Mutating a nanobody against a Desulfonema ishimotonii cold-shock protein

The target is a cold-shock protein from Desulfonema ishimotonii, or possibly one domain of it. The site is a stretch of beta strands and adjoining loops, with exposed aromatic side chains among polar and basic ones.

Target sequence: MMIGRVKWFNKDKGYGFIETETYQHVFVHYTCIENGCGIQGLQENEQVMIDEIRRSVQGLQATQVRRVKMRA

Starting nanobody: DVQLVESGGGLVQPGGSLRLSCAASESISSLIYLAWYRQGPGEQRELVAVIFSDGDTYYADSVKGRFTISRDNAKNMVYLLMSNLRPEDTAVYYCNRLDPNPWGQGTQVTVSS

The two are predicted to dock like this:
């Protein structure tokens, strides 16, 4: 579980990647966003919580992501 | 884990071009993405470009319009074509899919007149 920032998200295809505080880059598909916004997913530079990451020969994938509204 | 070896760096003049190569030990067609990073003297490693399994690409703002990432699945190669190089592009360039892959040795690019 870690905090990251959305580096890039393709709203037409529903995927992107998140940059962690350790400069790792983790792929995210919109179906893995808790209470998701459909294919339009996440906004660039939005802060998120990565609750679950799968590591495989295919790469790093965030399997559970939550939006964080922590600047109030 | 996939072994990734960078090559193709060198010394070039400003405005010059280089093509970097990243040779993979296993088939790259099964990877979700591959990326080029760079680290300049005294700087943090930064993301330069990404190519995804469906062929989409991402570029850092500092290199948009000048760099092109591509791949050749048959040869298990990923490339970074760098054009209109500037002194600030001087760095060690790495290819990686990040954790769990360790970083390789990288390939040095030096842009100097």
């Amino acid at each position: 579980m870690m905090i990251g920032r959305v580096k890039w998200f393709n709203k037409d295809k529903g995927y992107g990647f998140i940059e962690t505080e350790t400069y790792q880059h983790v792929f995210v598909h919109y179906t893995c966003i808790e209470n998701g916004c459909g294919i339009q997913g996440l906004q660039e530079n939005e802060q998120v919580m990565i609750d679950e990451i799968r590591r495989s020969v295919q790469g790093l994938q965030a399997t559970q992501v939550r939006r964080v509204k922590m600047r109030a | 884990d996939v072994q990734l070896v960078e090559s193709g760096g060198g010394l070039v003049q400003p405005g010059g071009s280089l093509r970097l190569s990243c040779a993979a030990s296993e088939s790259i067609s099964s990877l979700i993405y591959l990326a080029w990073y760079r680290q300049g003297p005294g700087e943090q490693r930064e993301l330069v470009a990404v190519i995804f399994s469906d062929g989409d690409t991402y570029y850092a703002d500092s290199v948009k319009g000048r760099f092109t990432i591509s791949r050749d699945n048959a040869k298990n190669m990923v490339y970074l074509l760098m054009s209109n190089l500037r002194p600030e592009d001087t760095a060690v360039y790495y290819c990686n899919r990040l954790d769990p892959n360790p970083w390789g040795q990288g390939t040095q690019v030096t842009v100097s007149s």

Numbering runs sequentially along each chain and follows no antibody scheme. All structures and binding outcomes here are computed, not measured.

In the starting model, the binder's CDR2 covers target W8, Y15, F17 and F27. CDR1 lies against target F27 and Q58, CDR3 reaches H25 and the segment from R55 to L60, and the framework touches F17, Y23 and H25. Each candidate is made from, and compared with, the working design, meaning the best one so far.

The first candidate combines R97→T and L98→E in CDR3, and the predicted effect is strongly negative. Binder R97 originally hydrogen bonds to the backbone of target S56 and V57, while L98 rests against target H25. The mutant cannot be placed reliably, so its contacts are unknown. Losing arginine's reach or putting a charge near aromatic rings could each be costly, but this pair does not separate them.

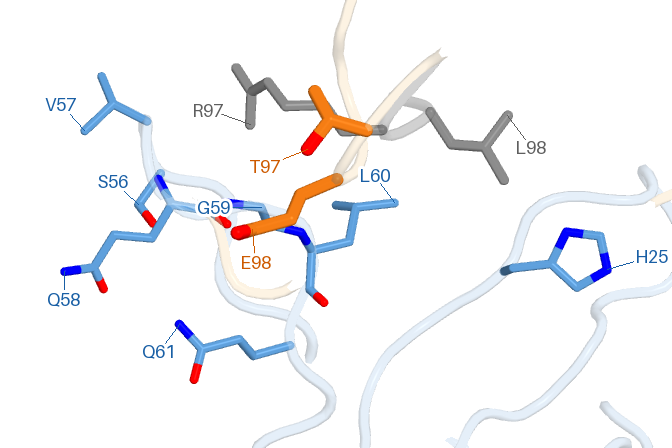
R97→T and L98→E overlaid on the earlier pose near target H25, S56 and V57, with old side chains gray, new ones orange and target residues blue. Here and below, any dashes link polar atoms that lie close in one sampled model; some don't hold up in repeat predictions, and the text doesn't count them.

With Y33→P in CDR1, the nanobody is predicted to bind far more weakly. The tyrosine touches target F27 and hydrogen bonds to the H25 backbone. Proline has neither the aromatic ring nor the hydroxyl and may distort the loop, though the model gives no dependable pose to check this against.

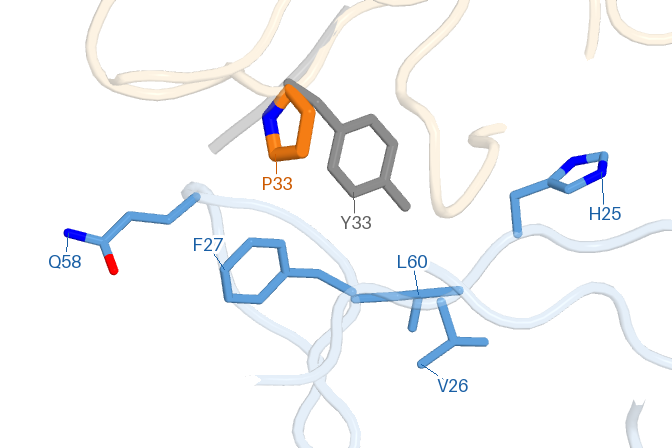
Y33→P overlaid on the earlier pose, beside target H25 and F27.

Pairing S30→R in CDR1 with D54→L in CDR2 gives a better predicted binder. Position 30 only grazes target Q58 with either residue. At 54, leucine gives up a salt bridge to target K13 and a hydrogen bond to Y15 but still lies against Y15, as binder D56 now does too. A nonpolar neighbor may suit that ring, although neither mutation is tested alone. Both enter the working design.

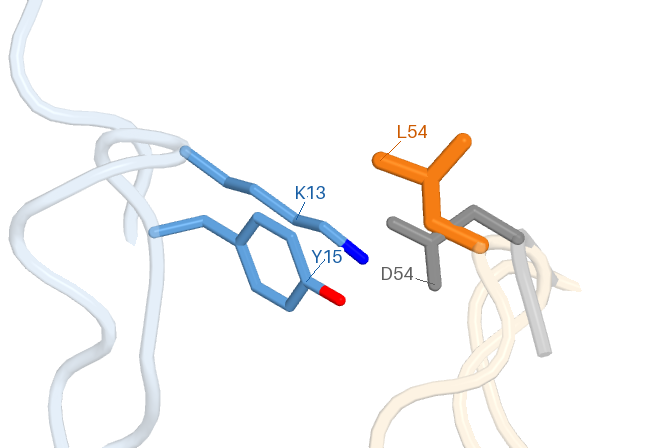
D54→L beside target K13 and Y15.

Next is L98→F in CDR3, and the modelled interaction gets stronger. Leucine reaches only target H25, whereas phenylalanine contacts F17, H25, V26 and F27, and its backbone hydrogen bonds to that of L60. The larger, flat ring probably fills this aromatic patch better. CDR1 also adjusts, so that the backbones of binder R30 and I32 bond to target Q58 and Y33 bonds to the Q58 backbone. In exchange, I32 loses its backbone-to-backbone bond with Q58 and its contact with Q61, and binder R97 releases target S56. F98 is carried forward.

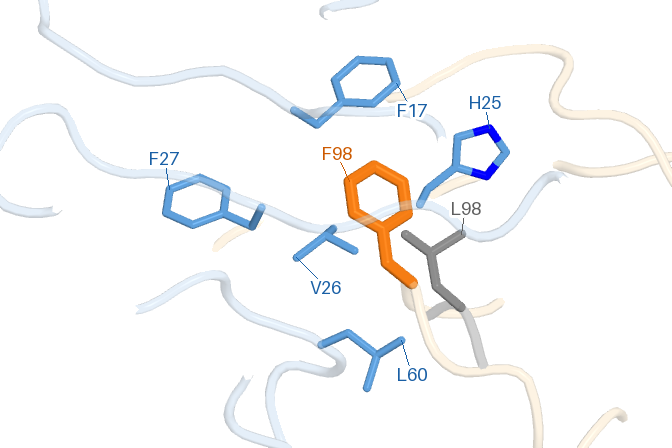
L98→F among target F17, H25, V26, F27 and L60.

For P100→A in CDR3, the predicted effect is about neutral. Proline leans on target L60, while alanine just brushes G59. Binder D99 picks up contacts with target Q24, R55 and L60, which may compensate. The working design keeps proline.

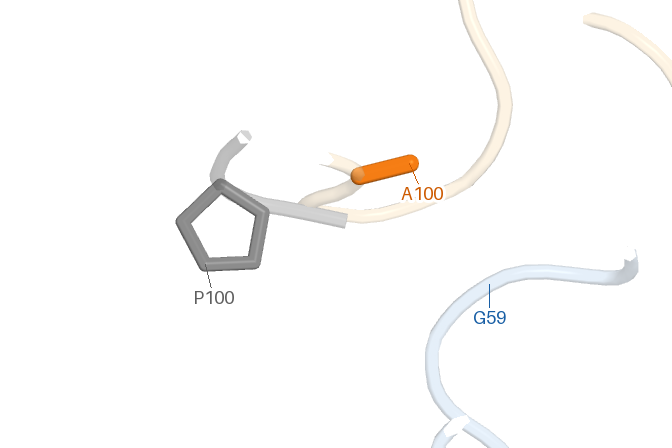
P100→A near target G59, with the old binder overlaid on the new pose.

In CDR2, D56→S is expected to hurt. Serine still contacts target W8 and hydrogen bonds to Y15, but the salt bridge to K13 and the hydrogen bond to N10 disappear. A carboxylate seems the better match for that lysine and amide. CDR1 also slips back to its earlier contacts with target Q58 and Q61. Aspartate stays.

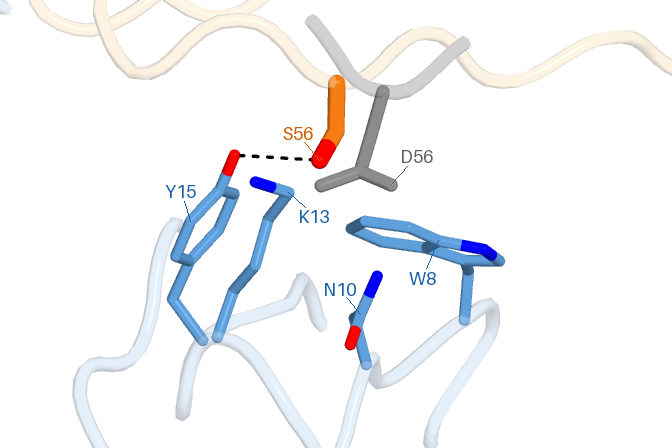
D56→S with target W8, N10, K13 and Y15.

The candidate carrying R30→Y in CDR1 is predicted to bind more tightly. The backbone hydrogen bond to target Q58 survives, and tyrosine adds contact with V57. Its ring plausibly offers the valine a better nonpolar partner than a flexible, charged arginine does. Y30 joins the working design.

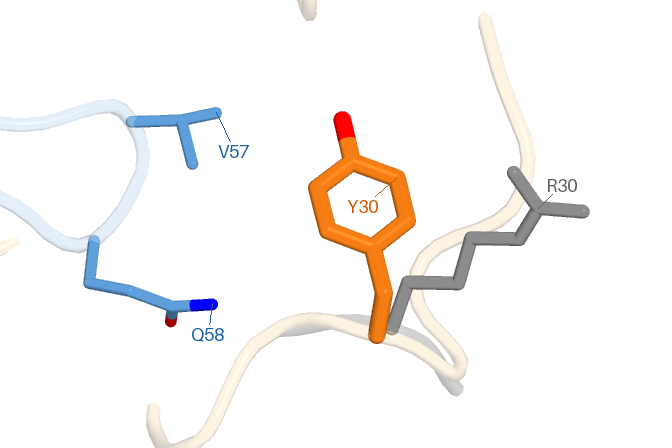
R30→Y beside target V57 and Q58.

F98→Y makes a much poorer predicted binder. Tyrosine leaves target F17, H25, V26 and F27 to sit against G59 and L60, and the backbone bond to L60 is lost, along with CDR1's newer bonds to Q58. The likely reason is that the patch has no room or polar partner for the added hydroxyl.

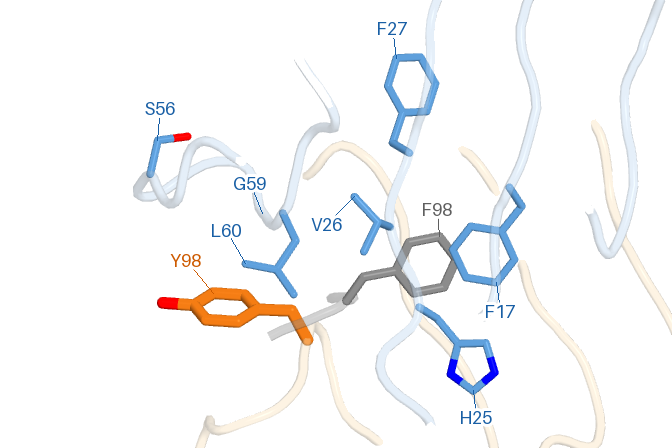
F98→Y with target F17, H25, F27, G59 and L60.

With F98→N, the modelled interaction gets far weaker. Asparagine touches target H25 and L60 and hydrogen bonds to their backbones, but it misses F17, V26 and F27. Binder Y33 also comes away from F27. Polar bonds apparently cannot replace the ring's broad contact.

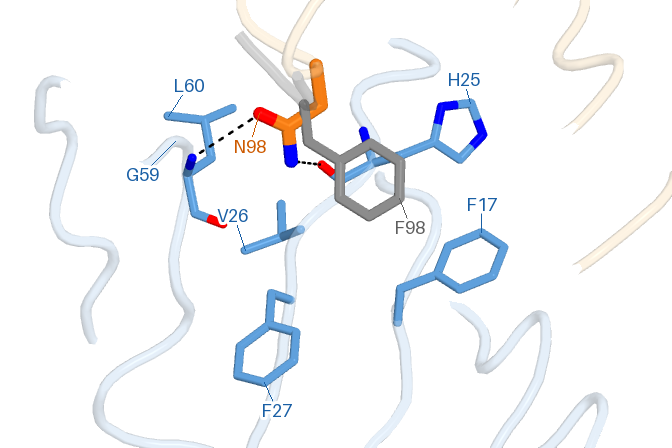
F98→N with target F17, H25, V26, F27 and L60.

The predicted effect of L54→I in CDR2 is strongly negative. Both isomers contact target K13 and Y15, but the backbone hydrogen bond that L54 now makes to K13 is lost. Farther away, binder R97 loses contact with target Q58, and F98 and N101 lose their bonds to target L60 and R55. Branching next to the backbone may shift the loop and with it the whole binder. Leucine is retained.

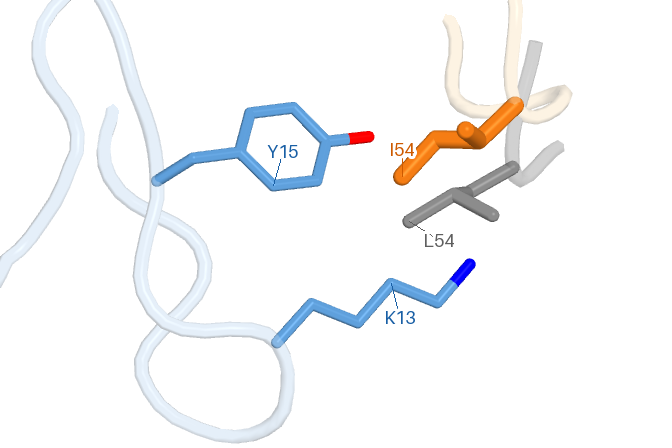
L54→I beside target K13 and Y15.

After Y30→F, the nanobody is predicted to bind more weakly. The ring still meets target V57, but binder positions 30, 32 and 33 lose their hydrogen bonds to Q58. The bond from Y30 uses its backbone, so the contacts do not directly explain why the hydroxyl matters.

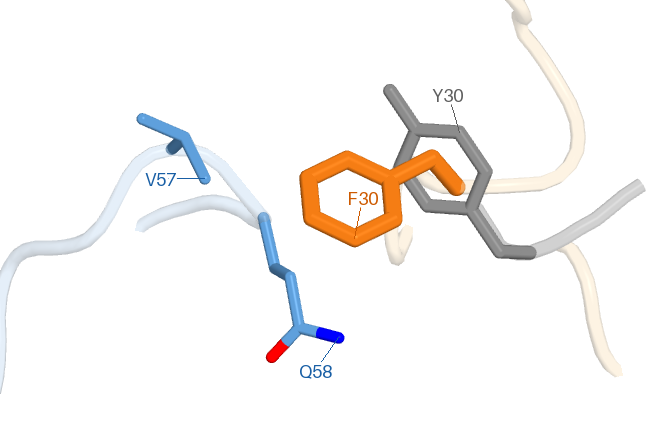
Y30→F beside target V57 and Q58.

In CDR3, D99→E is expected to hurt a great deal. Aspartate forms a salt bridge with target R55, whereas glutamate only skims R55, G59 and L60, and CDR1's bonds to Q58 rearrange. Since the charge is unchanged, the extra length probably spoils the geometry.

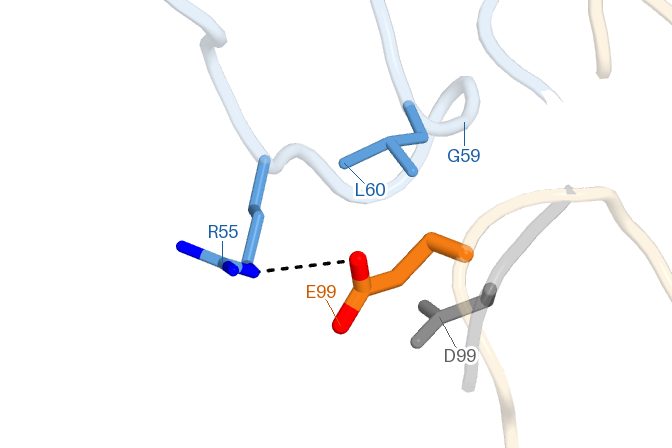
D99→E near target R55, G59 and L60.

F98→L restores the starting residue and gives a far poorer predicted binder. Contact at this position shrinks to target H25 alone, the backbone bond to L60 goes, and CDR1 loses its newer bonds to Q58. This agrees with the earlier comparison of the same residues.

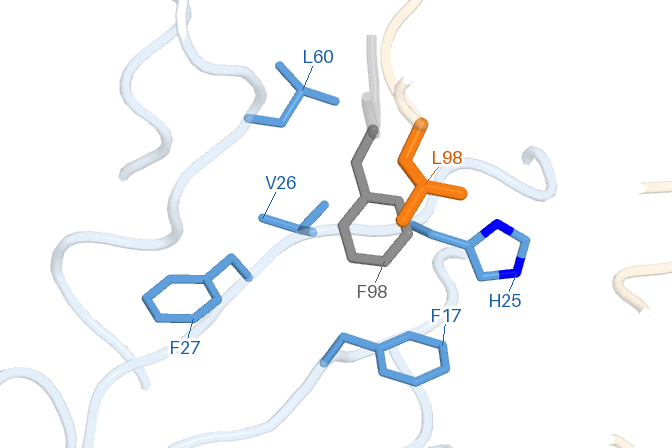
F98→L among target F17, H25, V26, F27 and L60.

For L31→M in CDR1, the predicted effect is negative. Either side chain makes only glancing contact with target V57 and Q58, so direct contacts explain little. Neighboring binder residues 30, 32 and 33 lose or change their bonds to Q58, which suggests an effect on loop shape.

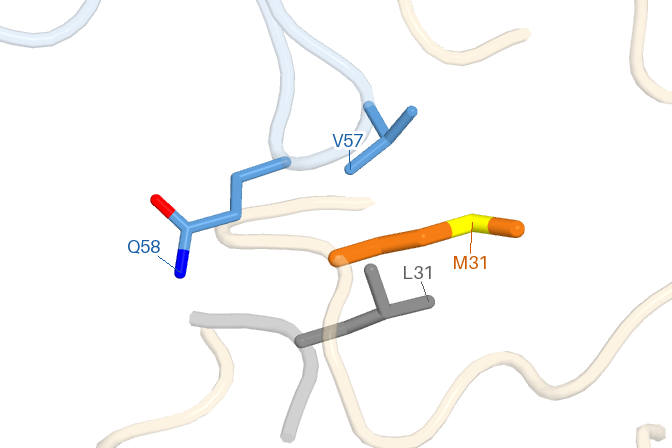
L31→M near target V57 and Q58.

With Y33→S, the modelled interaction gets weaker. Tyrosine lies against target F27 and Q58 and bonds to the Q58 backbone, while serine holds no consistent contact, presumably because it is too short. Binder L31 and I32 gain contacts nearby, apparently without making up the loss.

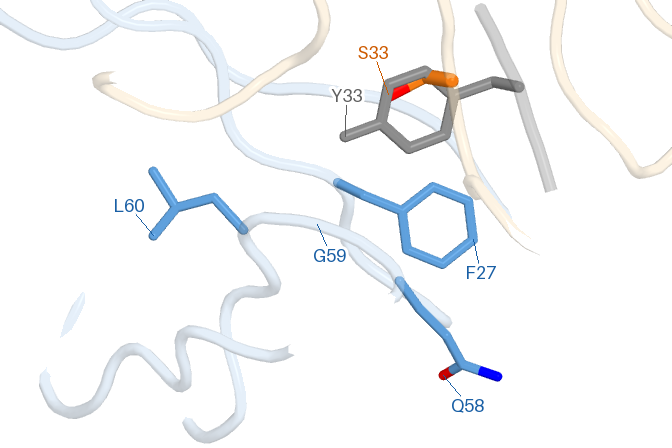
Y33→S with target F27, Q58, G59 and L60.

The F98→M candidate is predicted to bind much more weakly. Methionine keeps target F17 and H25 but loses V26, F27 and the backbone bond to L60, and CDR1 again rearranges around Q58. Hydrophobicity alone seems insufficient without the ring's shape.

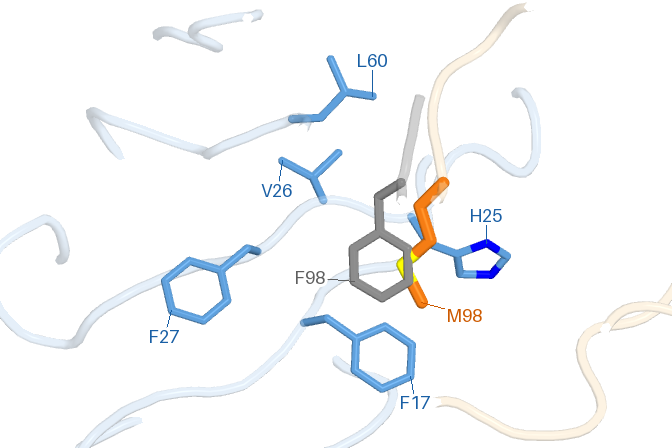
F98→M among target F17, H25, V26, F27 and L60.

The best design overall carries S30→Y, D54→L and L98→F. It is a far better predicted binder than the starting nanobody, and its interface is modelled with confidence.

Final sequence: DVQLVESGGGLVQPGGSLRLSCAASESISYLIYLAWYRQGPGEQRELVAVIFSLGDTYYADSVKGRFTISRDNAKNMVYLLMSNLRPEDTAVYYCNRFDPNPWGQGTQVTVSS

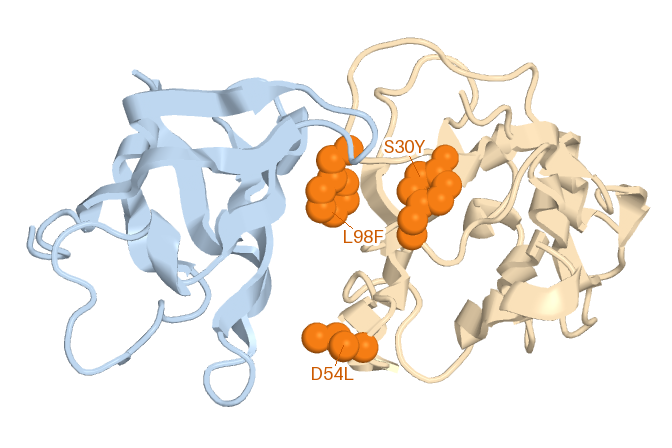
The whole final complex, with the target pale blue, the binder pale orange and the side chains from S30→Y, D54→L and L98→F as orange spheres.

The predictions favor a binder that covers this target's aromatic surface with rings of its own. The clearest preference is phenylalanine at binder 98, against target F17, H25, V26 and F27. In CDR1 they favor tyrosine at 33 against target F27 and at 30 against V57, with the loop hydrogen bonded around Q58. Binder Y37, L47, V50, F52 and Y58 also cover the aromatic surface, though none is varied here.

Around that core, the models prefer leucine at binder 54 beside target K13 and Y15, and aspartates at 56 and 99 to pair with target K13 and R55. Position 100 tolerates alanine. They argue against polar, hydroxyl-bearing or nonaromatic residues at 98, proline or serine at 33, serine at 56 and methionine at 31. Even conservative swaps deserve caution, since isoleucine at 54, glutamate at 99 and phenylalanine at 30 are all expected to weaken binding.